Designing a nanobody against a cyanobacterial HPt domain

The target is an HPt domain-containing protein from Cyanophyceae: MLSEHDLQELESTLLPALERHHLRLLAHSLRCLQQAAQGDAAMPAQEGLMAWAHQQPNLAVDPSFIPVLVEQLAKAAVQLEAIGLELHKPPLALEISDLVLWGQQQADQRLGNTLKPPEH

The starting nanobody, numbered sequentially like the target: EVQLVESGGGLVQAGGFLRLSCELRGSTFSPHYVAWFRQAPGKEREFVAGMTFGFTYTEFVKGRFTISRDNAKSTVYLQMSSLKPEDTAIYFCARESLFSPYNNEFFNIYWGRGTQVTVSS

Predicted complex (target, then binder):
């Protein structure tokens, strides 16, 4: 899970608060996927994510969340694979600093590349 | 349709206590992530506390605020203690998916109307 150091790194970003919060959610997903992979370089498949989720004590109190969490983690895995390609790193070798850098690049690109008119 | 209804705000002296409630209406209590944000006048909305599948995260409050849930009442709570004037803000609850905001997932965020908290010195 996210450590205090991980949270400090995320909190020190210059991103708007909502983008920073969503980056935190992506970072949380990365930590879950890394744990589920148990040191393997390969992204865990859905069955591996299900097995991992059933072993988590905080999820055992309400196992009805497990299928929803696994679906969300699988979607986060797709995004992390895309980030890894962009940053030239294996997705499970990504660090919180890589996600921070990527998030800042995405915010800059949205401001420069958006089709929406500037807000008043 | 899901609606979020905040309550429990008000005027309180510094060092005081408040308990905010966020009721999810229109469906059974969702497994989606529920979080509290706040916004002071002229400032950006900031994350206060969140609950993701049994994990809790807080910012800027250093253990003064506690988030909890009651699934039977479809309600998430923010217990606020040791309140300071800088905690004065409108407090919003939000329900969101765990997706990144960078691929249109912003459209999955449901906001309440907010509840005012005012802390006098």

None of these binders has been made or tested, and all structures and outcomes are predictions.

What do the binder substitutions T52F/Y110W do? T52 lies in CDR2 and Y110 in CDR3, and neither has known partners because the starting nanobody cannot be placed reliably.

Result: This candidate comes out ahead in the prediction and becomes the current lead. F52 rests against target H21, R24, L25 and H28, while W110 makes no lasting contact. The new ring may anchor the binder on this helix, though the substitutions are not tried separately.

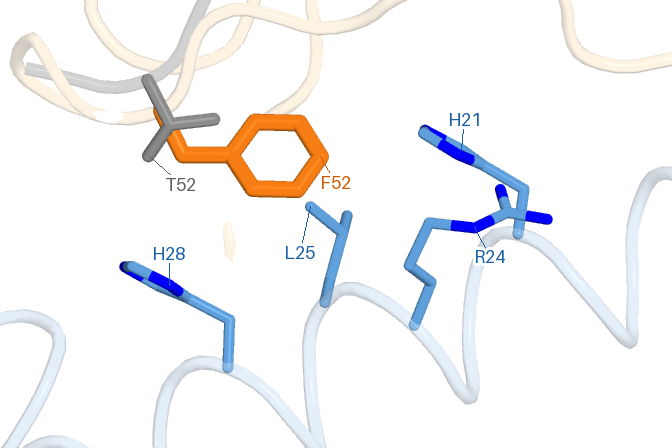
T52F beside target H21, R24, L25 and H28, with the old side chain gray, the new one orange and target residues blue. Only one of the repeated predictions is pictured each time, with dashes for its possible hydrogen bonds; the description keeps to bonds found in a majority of the models.

How does S30G/Y57N/F106L fare? In CDR1, S30 has no regular partner. Y57 in CDR2 contacts target L2, L7 and H28, hydrogen bonding to H28 and the L2 backbone. F106 in CDR3 lies against target Q79.

Result: The prediction puts it behind the current lead. The binder shifts, G30 and N57 only graze target F65 and H28 respectively, and L106 loses contact. Giving up both aromatic rings probably costs packing.

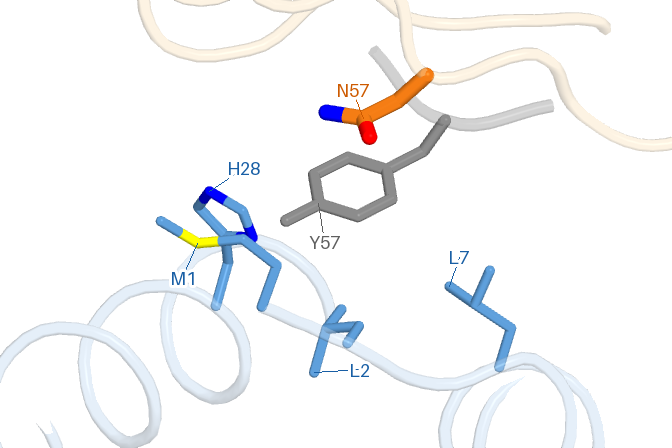
Y57N with target M1, L2, L7 and H28.

What happens with A35G, at a CDR1 alanine that just brushes target H21?

Result: It comes out behind, and the model can no longer place the binder reliably. So faint a contact hardly explains this; flexible glycine may loosen the binder's own structure.

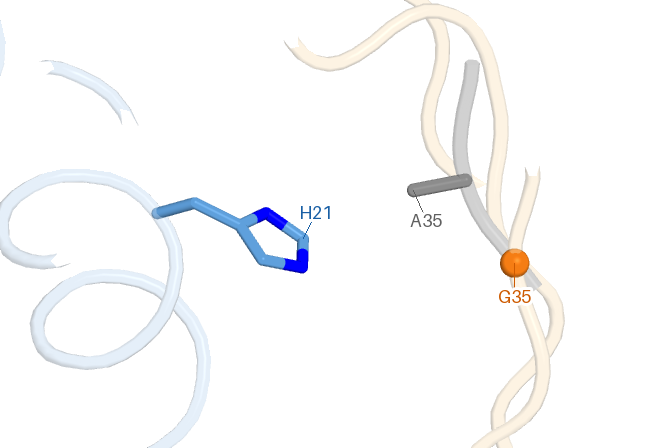
A35G near target H21.

What about Y33L/L98M/F99M? Y33 in CDR1 grazes target S29 and Q72. In CDR3, L98 meets target A76 and hydrogen bonds to Q72 through its backbone, while F99 leans on target K75.

Result: This candidate moves ahead in the prediction and is the new lead. M98 lies against target Q72 and K75, while L33 lightly touches L25, and M99 skims K75 and Q79. Binder F37 gains target L18, and binder E59 forms a salt bridge with target R20. Smaller or more flexible side chains may let the surfaces settle together.

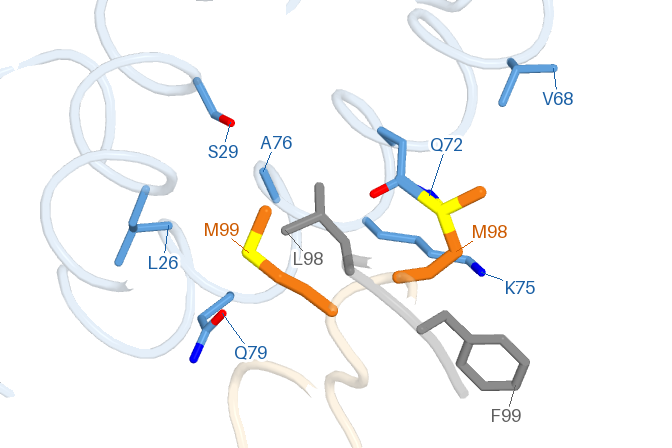
L98M/F99M among target residues including Q72, K75, A76 and Q79.

Where does A35D/M98Q/M99F land? A35 now presses on target H21, M98 on Q72 and K75, and M99 skims K75 and Q79.

Result: Far behind the current lead in the prediction. D35 hydrogen bonds to target H21 and F99 reaches L25 and Q72, but Q98 barely reaches K75. The pose moves, and binder Y57 loses its bond to target H28. Burying a charge at 35 and making 98 polar could both be costly.

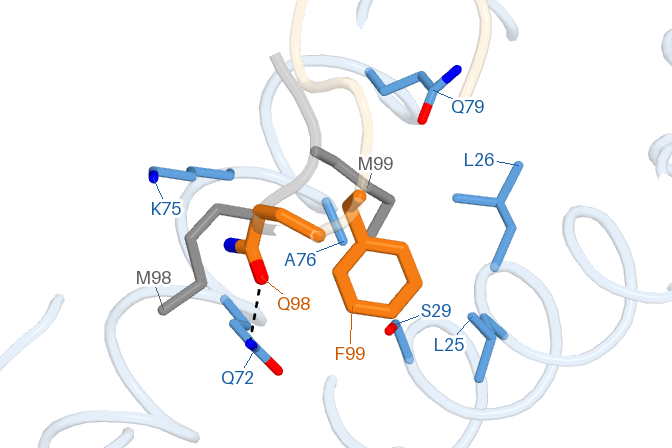
M98Q/M99F with nearby target L25, Q72, K75 and Q79.

What is the effect of P31F/F107Q? P31 in CDR1 sits on target F65, and F107 in CDR3 on target H22 and L25.

Result: It comes out about level in the prediction, and the current lead stays. F31 grazes target V68, and Q107 has no lasting partner. In a shifted pose, binder L33 and M51 gain target V68 and F65, and binder E44 pairs with target R20, perhaps offsetting the losses.

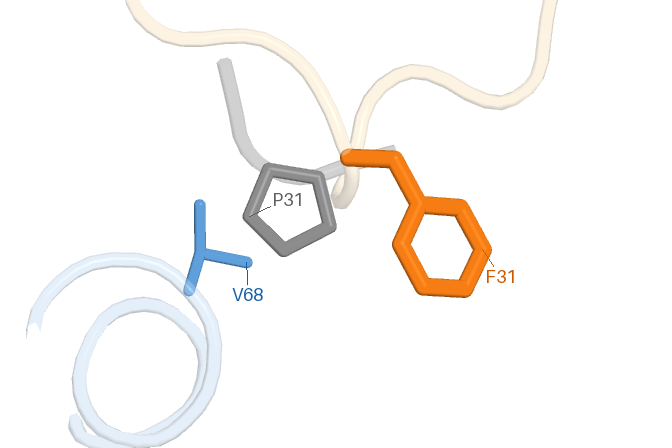
P31F near target V68, with the old binder overlaid on the new pose.

What does L33Y do, restoring tyrosine where leucine lightly touches target L25?

Result: The candidate falls behind in the prediction. Y33 sits more firmly on target L25, but binder F53 loses target Q72. The larger ring may disturb its neighbors, and this reversal suggests that L33 contributed to the earlier gain.

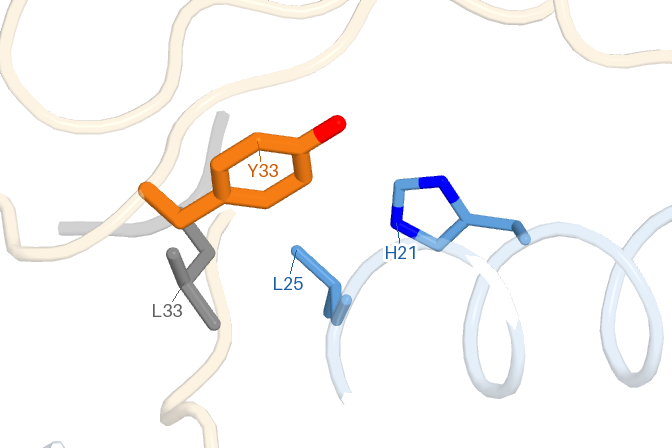
L33Y beside target H21 and L25.

How does the CDR2 set G54T/Y57V/E59V compare? G54 grazes target N58. Y57 contacts target L2, L7, R24 and H28, with a hydrogen bond to H28. E59 forms salt bridges with target R20 and R24 but sits near the like-charged E11.

Result: The prediction places it far behind. The binder moves, and T54 meets target L59 and F65 and bonds to the N58 backbone. V57 retains only target L7, and V59 only E11. The new contacts apparently cannot make up for the lost ring and charge pairs.

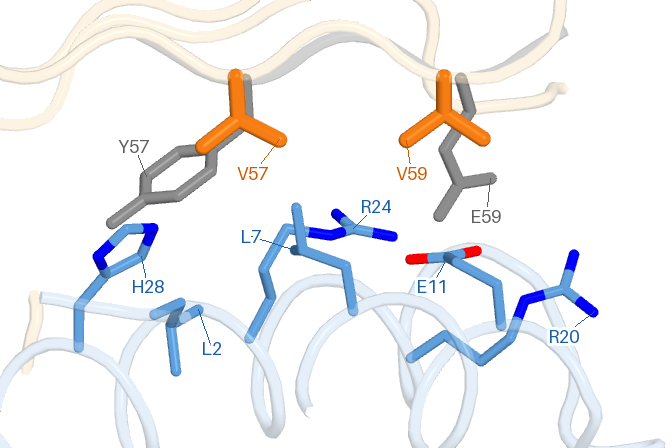
Y57V/E59V with target L2, L7, E11, R20, R24 and H28.

What about Y57N alone, replacing that same tyrosine on target L2, L7, R24 and H28?

Result: It comes out behind in the prediction. N57 only brushes target L7, R24 and H28, and the shifted binder loses the bond from its E96 to target H21. Asparagine can hydrogen bond, but it is probably too small to span this patch.

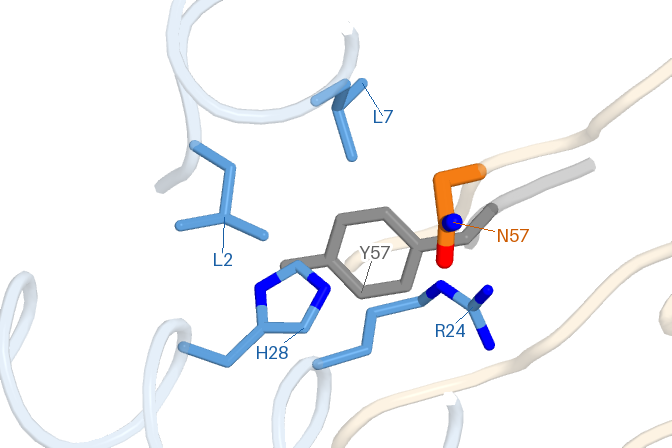
Y57N against target L2, L7, R24 and H28.

What follows from P31K/F53G/E59P? P31 rests on target F65, F53 in CDR2 covers V68, L69 and Q72, and E59 pairs with R20 and R24.

Result: The prediction is roughly a tie, so the lead is unchanged. The pose shifts, with K31 grazing target V68, the G53 backbone bonding to H28 and P59 meeting L7. Binder R69 gains a salt bridge to target D62 and contact with F65, which may compensate.

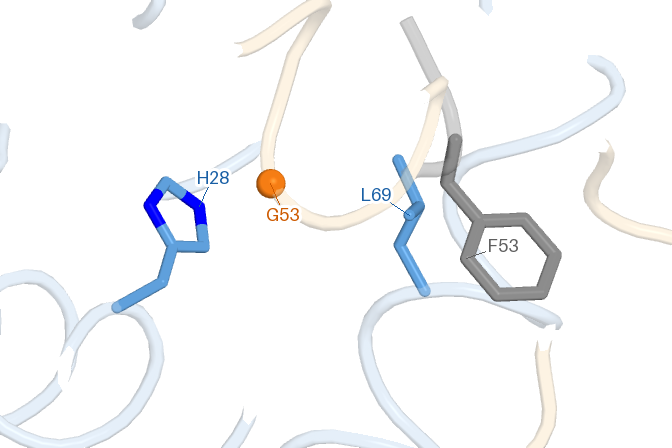
F53G near target H28 and L69, with the old binder overlaid on the new pose.

How does P31R/M98P do, given that P31 lies on target F65 and M98 on Q72 and K75?

Result: This one ends up behind in the prediction. R31 finds no regular partner, P98 hardly touches target Q72, and the binder shifts, losing its E59 salt bridge to target R20. Proline lacks methionine's reach and may also constrain CDR3.

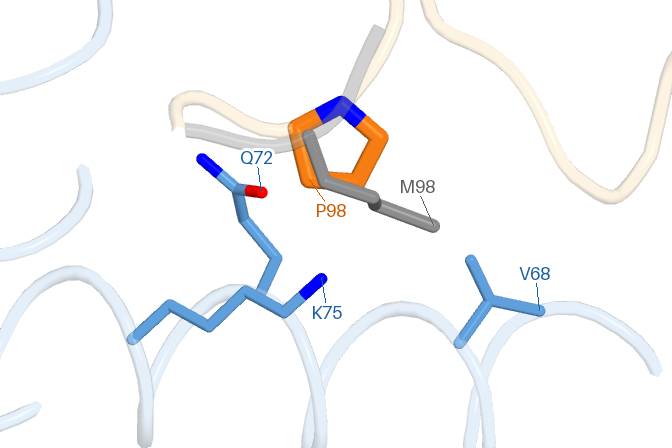
M98P with target V68, Q72 and K75.

What comes of M99L/F106A? M99 skims target K75 and Q79, while F106 lies against Q79 and W102.

Result: The current lead stays ahead of it in the prediction. L99 settles on target Q72 and K75, but A106 loses contact, and binder E59 parts from target R24. Removing the ring at 106 is a plausible cause, though it is not isolated.

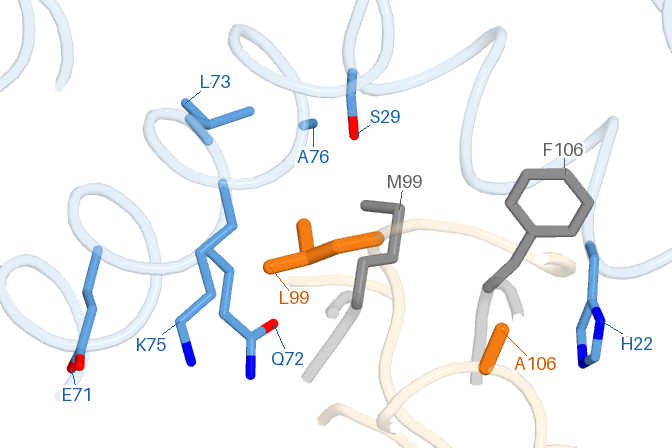
M99L/F106A with nearby target H22, Q72, K75 and A76.

What happens with F53H/F55T in CDR2? F53 covers target V68, L69 and Q72, and F55 contacts target M1, H28 and N58.

Result: It comes out far behind, with no dependable predicted pose. Making both side chains more polar probably strips hydrophobic surface from the loop, although the earlier tie with G53 shows that F53 can be spared in some settings.

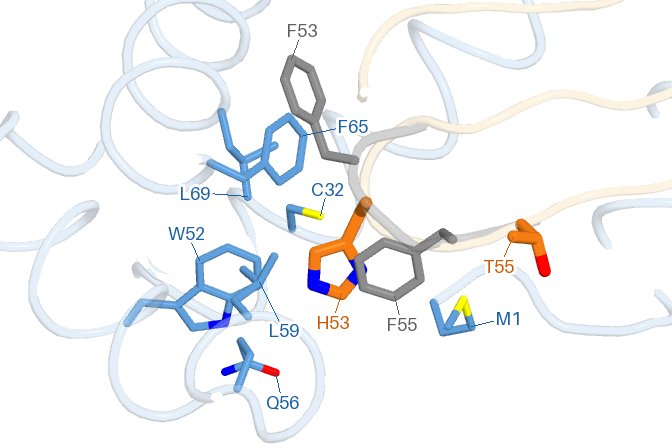
F53H/F55T with target residues including M1, C32, F65 and L69.

How about F55I/E96A/M99F? F55 contacts target M1, H28 and N58, E96 in CDR3 hydrogen bonds to target H21 and H22, and M99 skims K75 and Q79.

Result: The candidate drops far behind in the prediction and cannot be positioned with confidence. Alanine cannot make glutamate's bonds to the histidines, but the lost ring at 55 or the added bulk at 99 could matter as much.

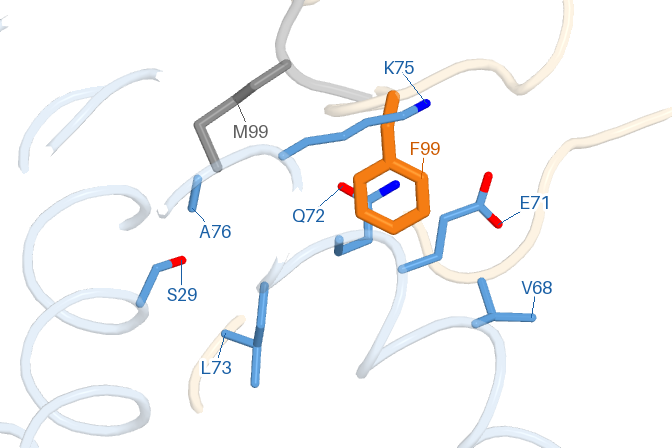
M99F near target Q72, K75 and A76, with the variant overlaid on the earlier design's pose.

What does F107M do, where phenylalanine rests on target H22 and L25?

Result: It comes out ahead in the prediction and takes over as the current lead. M107 keeps the same partners. Binder F29 gains target F65 and binder F53 gains target S29 and L73, while binder Y57 lets go of target L2 and its bond to H28. A flexible, nonpolar side chain may allow a better overall fit.

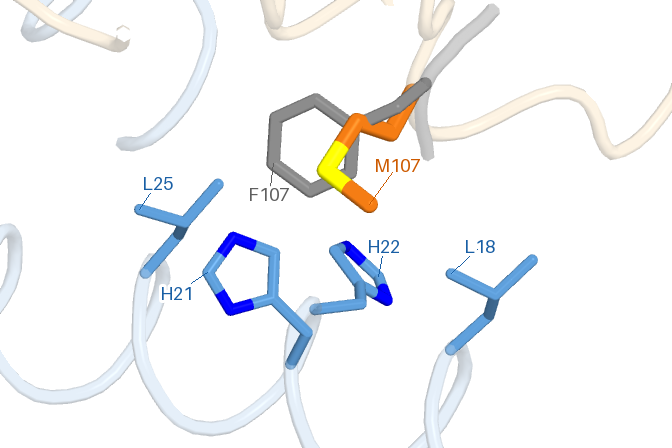
F107M beside target L18, H21, H22 and L25.

Where does V34I/F53L/S97E stand? V34 in CDR1 has no regular target partner. F53 now contacts target H28, S29, L69 and L73, and S97 in CDR3 hydrogen bonds to target Q72.

Result: The prediction puts it ahead, making it the current lead. L53 fits against target H28, C32 and L73, E97 grazes Q72 and K75, and I34 still has no steady partner. Binder F52 trades target H28 for Q72, and binder R69 gains target F65. Leucine may suit the space between the helices, but no single substitution can take the credit.

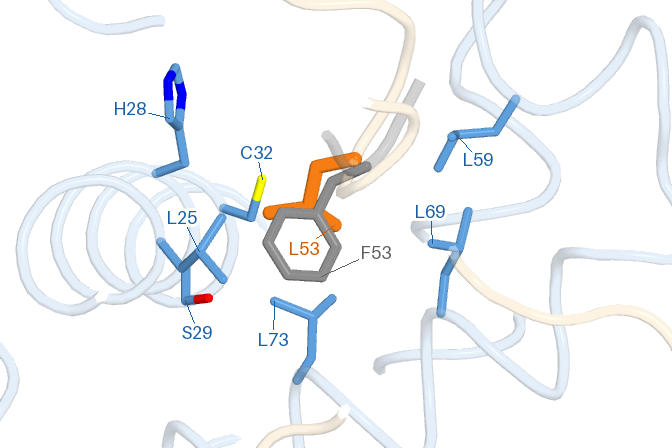
F53L among target residues including H28, C32, L69 and L73.

What is the effect of F52I/F106I/I109L? F52 lies on target L25 and Q72. F106 contacts target H22, Q79 and W102, with a backbone hydrogen bond to Q79. I109 in CDR3 brushes target L18.

Result: It lands far behind in the prediction. I52 keeps only target L25, neither I106 nor L109 holds a contact, and binder L33 loses target L69. Branched aliphatic side chains seem unable to replace the broad rings.

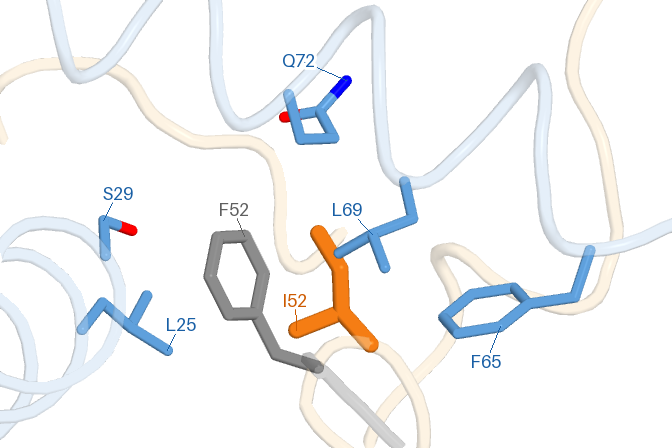
F52I with target L25, S29, F65, L69 and Q72.

The best design is therefore the lead carrying Y33L/V34I/T52F/F53L/S97E/L98M/F99M/F107M/Y110W. It comes out far ahead of the start in the prediction, with a confidently modelled interface.

Its sequence: EVQLVESGGGLVQAGGFLRLSCELRGSTFSPHLIAWFRQAPGKEREFVAGMFLGFTYTEFVKGRFTISRDNAKSTVYLQMSSLKPEDTAIYFCAREEMMSPYNNEFMNIWWGRGTQVTVSS

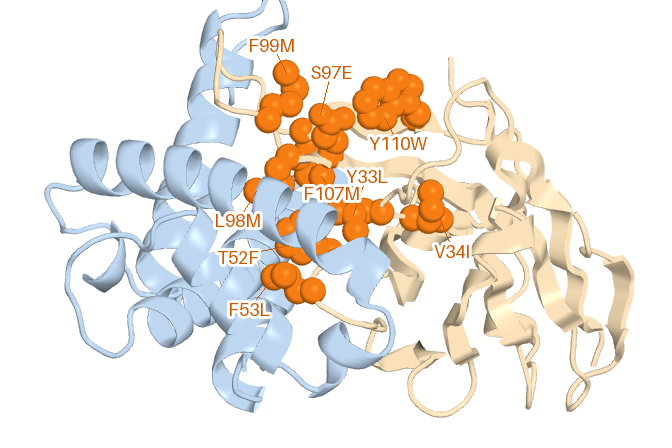
The final complex, with the target pale blue, the binder pale orange and side chains that differ from the start as orange spheres.

What does this target want from a binder? The predictions favor nonpolar coverage of the helices bearing target L25 and Q72. Binder F52 spans those residues, flanked by leucines at 33 (on target V68, L69 and Q72) and 53 (on H28, C32 and L73). Flexible methionines suit binder positions 98 and 107, both on target H22 and L25, while a ring at 106 reaches target Q79 and W102. Binder P31 covers target F65, and framework F37, F47 and W111 share target L18, H21 and R24.

Polar contacts complete the modelled interface. Binder E96 bonds to target H21, R69 and N71 engage target D62, and the binder backbone at 98, 99 and 106 bonds to target Q72 or Q79.

The predictions argue against glycine at binder position 35, tyrosine at 33 and asparagine at 57, each tried alone, although Y57 is not among the final design's main contacts. With less certainty, since they come in combinations, they also disfavor losing the rings at 52, 55 and 106, aspartate at 35, alanine at 96, glutamine or proline at 98, and phenylalanine at 99.